The target, a cold-shock domain (CSD) protein: MPSYGMVKWFDGRKGFGFIEKEDGSGDVFVHFTDLVGDGYRSLQEGDKVKFEITNSPKGEKASQVERVL

The starting binder, a 125-residue nanobody: QVQLQESGGGLVQAGGSLRLSCAASGGTSSLEIMGWFRQAPGKEREFVAASFIRRGATYYADSVRGRFTISRDNAKNTVYLEMNSLKPEDTAVYYCAAAEDDDVFFLSDGAFDFWGQGTQVTVSS

Here is the predicted structure of the unmutated complex.
């Protein structure tokens, strides 16, 4: 089941940012290598996205991140 | 020149709550990230939580997510760690840490520039 959220910010130069989860459960980390697609490897504040959550020792990470309308 | 002062540690029973504070002083206008690490006896220091001060985001280790909340006083350079549903495994010295560059988020504790002296949290069963 995918998760949904809105991009809080994404630093295109450093290649990472945070997504605010739609269910109000907090922020999830996103790295540019986890964005879906061949030509679009960045996000902008306010983008609505869907993604899967994976866990790491440092916390939750978003994967398969894709903009939605 | 940045100095960090932790407070709020102590002894608490399992299931209880504590609130830690970390006040930053001395040249603090360039800080980008503040956070908390902890070290239990005989273990390596581990990440707990961080706040991205200017851009706004909070992030938690899996072991504390849902139980701990990091927050910031917008009028001060002070971060708080609200610790709820405490477990004996949370027993550790808790350290405040800060950096002027948020690239440190990807690095372990060795990349943070400034550290407090630590405050003891002991959770009894």
């Amino acid at each position: 089941m995918p998760s949904y959220g809105m991009v809080k910010w994404f630093d295109g130069r450093k290649g990472f940012g945070f997504i605010e989860k739609e269910d109000g459960s907090g922020d999830v980390f996103v790295h540019f290598t986890d964005l879906v697609g061949d030509g679009y490897r960045s996000l902008q504040e306010g983008d609505k996205v869907k993604f899967e959550i994976t866990n790491s020792p440092k916390g939750e990470k978003a994967s398969q991140v894709e903009r939605v309308l | 020149q940045v100095q960090l002062q932790e407070s709020g540690g102590g002894l608490v029973q399992a299931g209880g709550s504590l609130r830690l504070s970390c006040a930053a002083s001395g040249g603090t206008s360039s800080l980008e990230i503040m956070g908390w690490f902890r070290q239990a006896p005989g273990k390596e220091r581990e990440f707990v939580a961080a706040s991205f001060i200017r851009r706004g985001a909070t992030y938690y280790a899996d072991s504390v997510r849902g139980r701990f909340t990091i927050s910031r006083d917008n009028a001060k350079n002070t971060v708080y760690l609200e610790m709820n549903s405490l477990k004996p495994e949370d027993t550790a010295v808790y350290y405040c840490a800060a950096a002027e560059d948020d690239d440190v988020f990807f690095l372990s504790d060795g990349a943070f520039d400034f550290w407090g002296q630590g405050t003891q949290v002991t959770v009894s069963s």

The site lies mostly on the target's strands, where Trp9, Phe16, Phe18 and Phe29 form an aromatic patch bordered by acidic Asp11, Asp27 and Glu60 and the loop lysines Lys14 and Lys58. The nanobody covers it with its CDR2 and CDR3 loops, helped by the framework. Numbering runs sequentially along each chain, without an antibody scheme. All structures, and all verdicts on whether binding rises, falls or holds, are computed rather than measured.

If you make Ser108→Glu in the starting binder's CDR3, predicted binding goes up. Both side chains only graze the target's Lys58, though an acid near a lysine is plausibly attractive. Nearby, binder Leu107 takes over contact with Lys58 from binder Tyr59, and binder Phe106 reaches target Phe18. This design becomes the current lead.

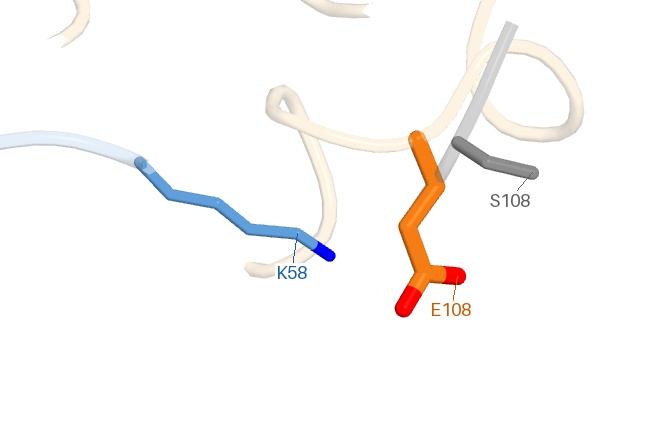
Ser108→Glu beside target Lys58, with the old side chain gray, the new one orange and target residues blue. Dashes in these pictures mark polar contacts in a single prediction; the text counts only contacts that most of the models share.

Per the modelling, Ala57→Ser + Asp102→Glu appears to compromise binding badly. In CDR2, Ala57 rests on target Phe18. Serine adds a hydrogen bond to target Trp9, but the backbone bonds from binder Gly56 to Trp9 and binder Thr58 to target Asp27 vanish. In CDR3, the longer Glu102 loses aspartate's salt bridge and backbone bond to target Lys14 and sits near the like-charged target Asp11. Either edit could be responsible.

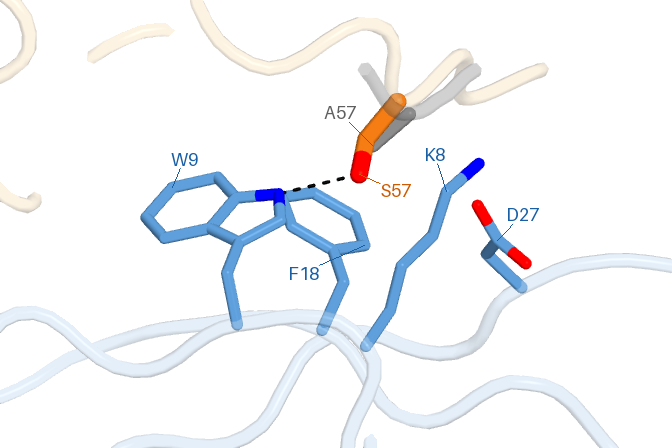
Ala57→Ser among target Lys8, Trp9, Phe18 and Asp27.

As far as predicted binding goes, Phe112→Tyr is detrimental. Neither ring makes steady contact from this CDR3 position. Binder Asp102 ends up near target Asp11, a possible repulsion, but the contacts offer no direct explanation.

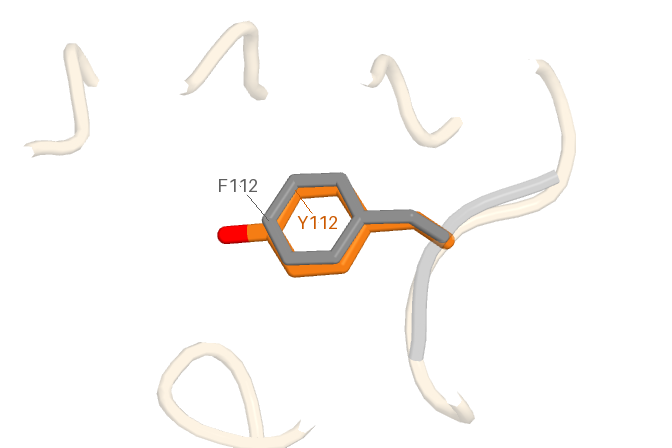
Phe112→Tyr, with no target residue close enough to draw.

Make Ala57→Ser + Leu107→Val, and computed binding stays about where it was. Ser57 hydrogen-bonds to target Trp9 and Asp27, perhaps offsetting the backbone bonds again lost from binder Gly56 and Thr58. Valine, like leucine, leans on target Lys58. The current lead stays.

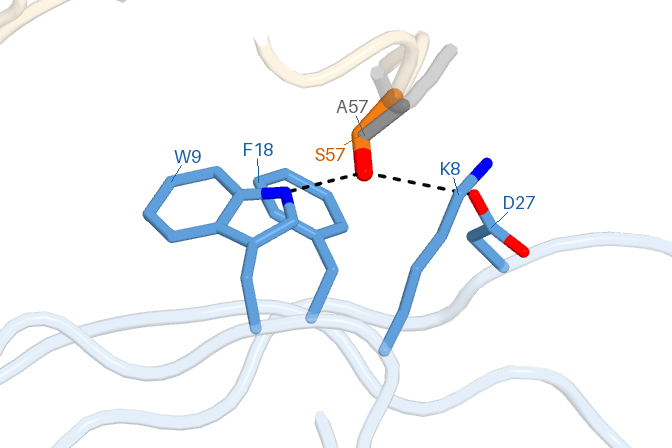
Ala57→Ser with target Lys8, Trp9, Phe18 and Asp27.

In the next round, Arg55→Asn + Gly56→Asp appears to weaken modelled binding sharply. In the current lead's CDR2, Arg55 lies against target Trp9 and forms a salt bridge with target Asp11, while Gly56 bonds to Trp9 through its backbone. The variant cannot be placed reliably, but trading a positive charge for a negative one near Asp11 is a likely problem.

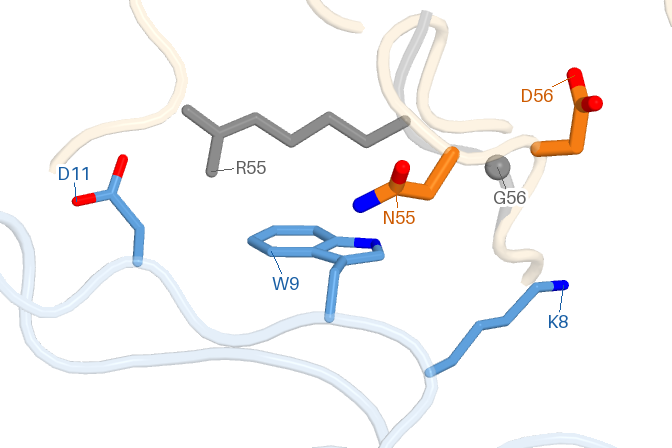
Arg55→Asn + Gly56→Asp near target Lys8, Trp9 and Asp11.

For predicted binding, Arg55→Glu alone is highly detrimental. No trustworthy arrangement emerges here either. Reversing the charge presumably turns attraction to target Asp11 into repulsion.

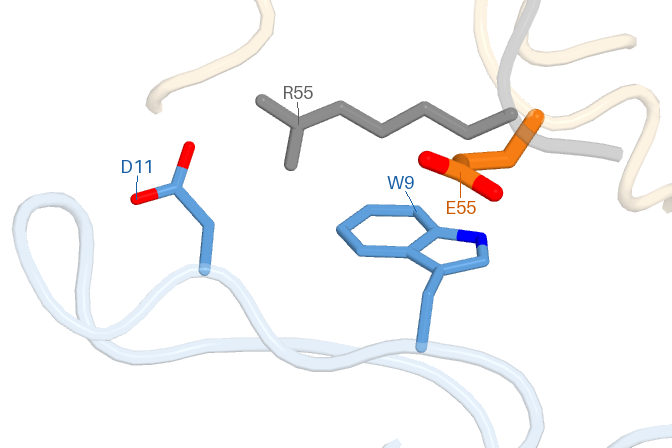
Arg55→Glu beside target Trp9 and Asp11.

If you make Arg55→Gln + Asp103→Gly, expected binding drops steeply. Glutamine still touches target Trp9 but loses the bridge to Asp11, and binder Gly56 loses its backbone bond. In CDR3, Gly103 gives up a faint contact with target Phe16. Glycine may also loosen the loop, but the results at position 55 together suggest that arginine's charge matters.

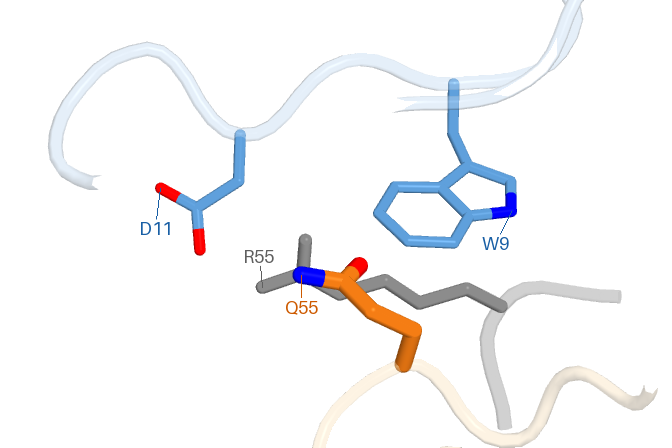
Arg55→Gln beside target Trp9 and Asp11.

Going by the predictions, Val104→Glu + Leu107→Val in CDR3 appears to boost binding. Glu104 keeps valine's contacts with target Phe16 and Phe29 and extends to target His31, forming a hydrogen bond. Glutamate suits this spot, with a carbon stem for the rings and a polar tip for the histidine. Val107 still meets target Lys58. The new bond is a plausible source of the gain, though neither edit is tested alone. Both carry forward into the current lead.

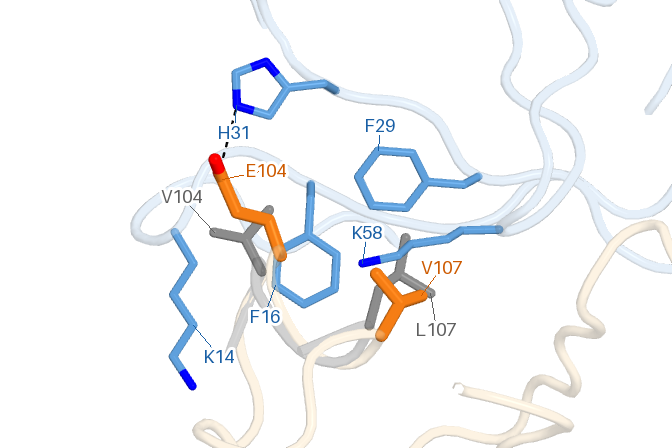
Val104→Glu + Leu107→Val with target Lys14, Phe16, Phe29, His31 and Lys58.

Where computed binding is concerned, Phe52→Ile + Tyr59→Leu is very harmful. In CDR2, Phe52 spans target Trp9, Phe16 and Phe18, and isoleucine misses Phe16. Tyr59 touches target Phe18, Phe29 and Lys58 through Glu60, and hydrogen-bonds to the Glu60 backbone. Leucine retains only Phe18. The smaller side chains seem unable to cover what the rings do.

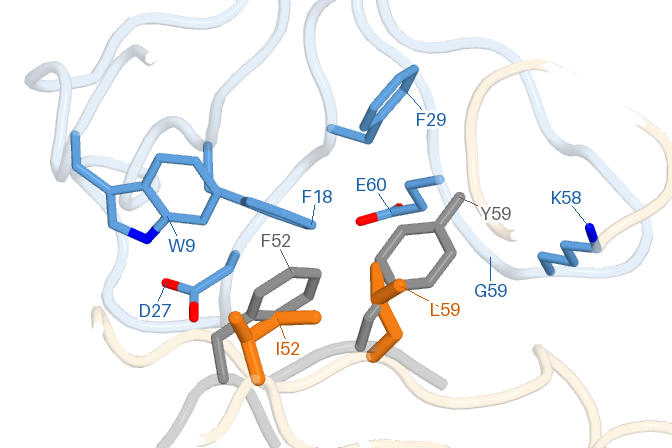
Phe52→Ile + Tyr59→Leu facing target Trp9, Phe18, Phe29 and Lys58 through Glu60.

Introduce Asp102→Tyr + Glu108→Gly, and predicted binding plunges. In the current lead, these acids form salt bridges with target Lys14 and Lys58, respectively. The variant's position is uncertain, but losing both lysine partners is a reasonable explanation.

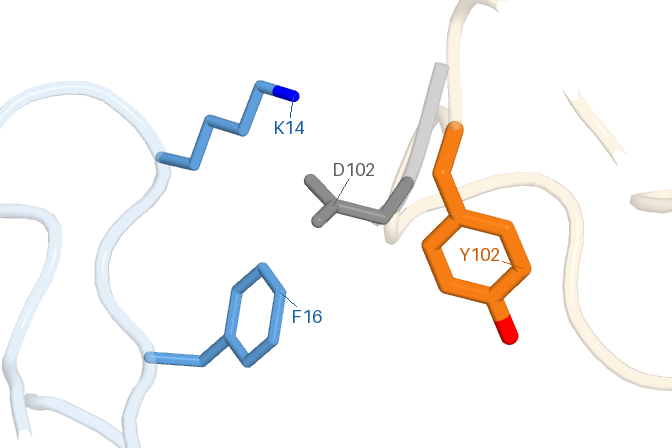
Asp102→Tyr near target Lys14 and Phe16, with the variant laid onto the current lead's pose.

Per the calculations, Ala57→Ser alone appears to compromise binding severely. Serine again bonds to target Trp9 and Asp27, and the backbone bonds from binder Gly56 and Thr58 again disappear. Much the same exchange looked neutral alongside Leu107→Val on an earlier lead, so its cost seems to depend on context in a way the contacts don't explain.

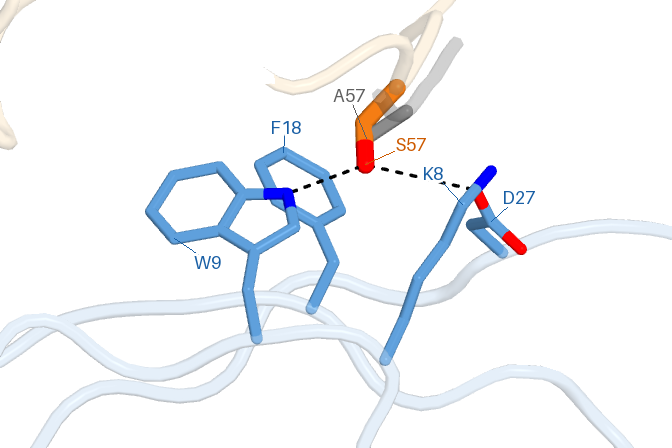
Ala57→Ser surrounded by target Lys8, Trp9, Phe18 and Asp27.

As far as modelled binding goes, Asp103→Ser + Phe106→Leu is strongly detrimental. Position 103 only brushes the target before and after. Phe106, however, sits against target Phe18 and Phe29, while leucine finds no steady partner. Binder Asp101 also loses its salt bridge to target Lys14. The missing ring is the likelier culprit, though the edits aren't separated.

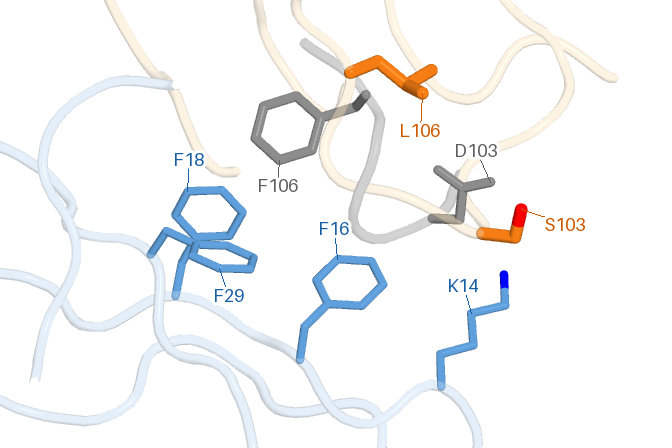
Asp103→Ser + Phe106→Leu near target Lys14, Phe16, Phe18 and Phe29.

If you make Ala57→Leu + Tyr59→Ile, computed binding goes far down. No dependable complex is available to inspect. Leucine may crowd the spot where alanine meets target Phe18, and isoleucine lacks the ring and hydroxyl that tyrosine extends toward target Glu60.

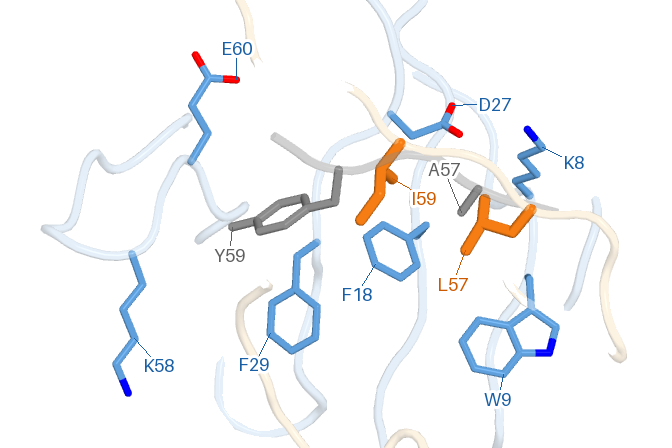
Ala57→Leu + Tyr59→Ile near target Trp9, Phe18, Asp27, Phe29, Lys58 and Glu60.

According to the predictions, Gly56→Tyr + Glu108→Tyr appears to hurt binding greatly. The variant has no well-defined placement. A bulky ring could disturb the backbone bond Gly56 makes to target Trp9, and Tyr108 cannot form glutamate's salt bridge with target Lys58.

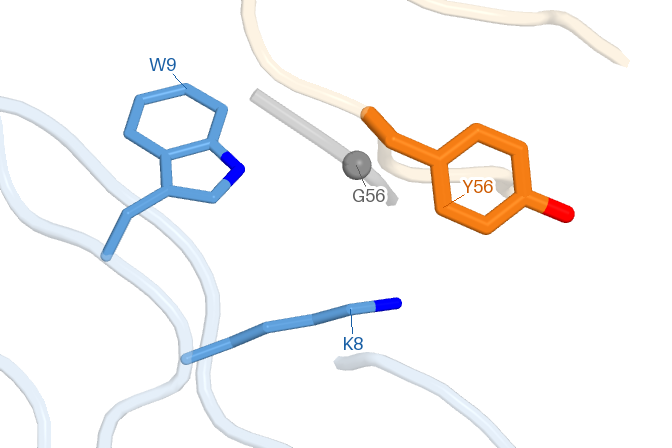
Gly56→Tyr beside target Lys8 and Trp9.

For expected binding, Arg55→Trp + Asp102→Lys is deeply unfavorable. How this variant would sit is unclear, but it removes the charged partners these positions offer target Asp11 and Lys14. Lys102 may also repel Lys14.

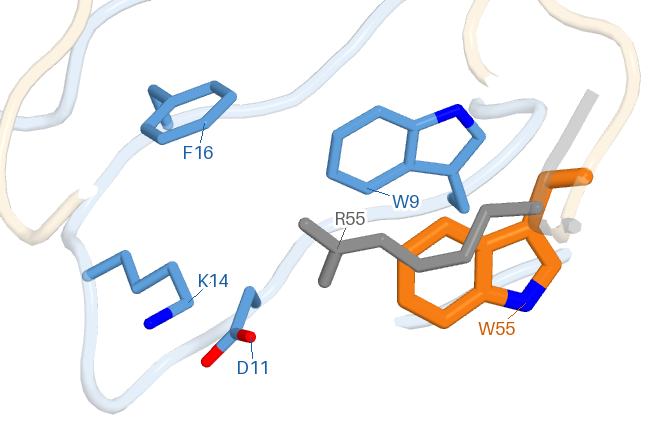
Arg55→Trp near target Trp9, Asp11, Lys14 and Phe16.

Make Glu100→Leu in CDR3, and predicted binding falls heavily. Glu100 has no steady contact with the target, yet the variant cannot be positioned with confidence. The contacts don't explain this, although the glutamate might support the loop's shape or overall charge.

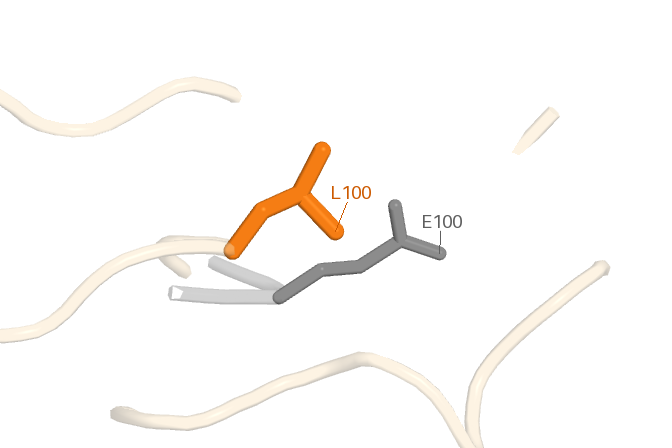
Glu100→Leu, with no target residue near enough to show.

Per the modelling, Tyr59→Pro appears to compromise binding severely. Proline keeps only the contact with target Phe18, losing Phe29, the Lys58 to Glu60 stretch and the hydrogen bond. Framework residue Asp62 also lets go of target Pro57. Proline may distort the backbone too, but every replacement tried at 59 is consistent with a need for tyrosine's reach.

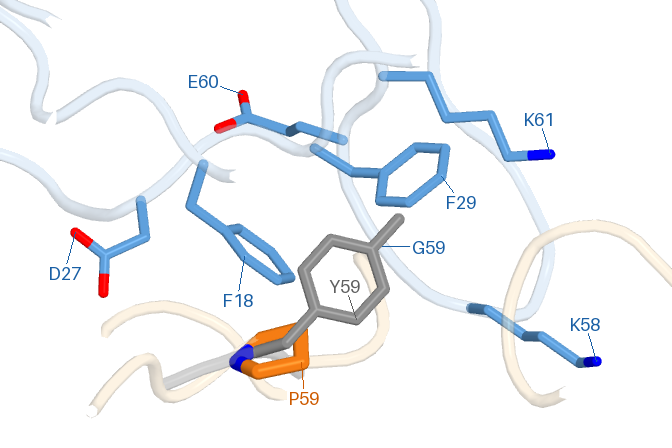
Tyr59→Pro facing target Phe18, Asp27, Phe29 and Lys58 through Lys61.

The best design overall carries Val104→Glu + Leu107→Val + Ser108→Glu. It is predicted to bind far better than the start, with moderate confidence in the modelled interface.

Its sequence: QVQLQESGGGLVQAGGSLRLSCAASGGTSSLEIMGWFRQAPGKEREFVAASFIRRGATYYADSVRGRFTISRDNAKNTVYLEMNSLKPEDTAVYYCAAAEDDDEFFVEDGAFDFWGQGTQVTVSS

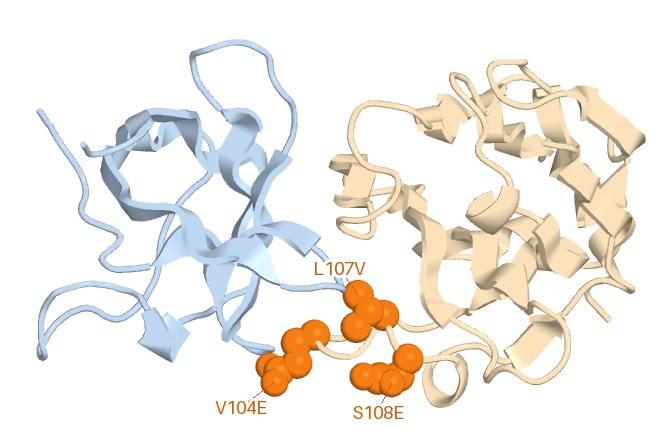
The final complex, with the target pale blue, the binder pale orange and the side chains that differ from the start as orange spheres.

For this target, the predictions favor aromatic rings on the aromatic patch and matching charges around it. Binder Phe52, Tyr59 and Phe106 cover the patch, with tyrosine also bonding to the target's Glu60 backbone. Only position 59 is tested alone among these. Binder Arg55 supplies a long, positive side chain for target Trp9 and Asp11. Small Gly56 and Ala57 go with intact backbone bonds from CDR2 to target Trp9 and Asp27, while framework Asp62 and Arg65 meet target Pro57 and Glu60.

In CDR3, the predictions favor acids: Asp101 and Asp102 for target Lys14, Glu104 for target His31, and Glu108 for target Lys58, with nonpolar Val107 alongside. They argue against shrinking the aromatics, removing or reversing the paired charges, and adding bulk at 56 or 57. They also counsel against a hydrogen bond gained at the backbone's expense, as with Ser57, and against assuming that residues without steady target contact, such as binder Glu100 and Phe112, are free to change.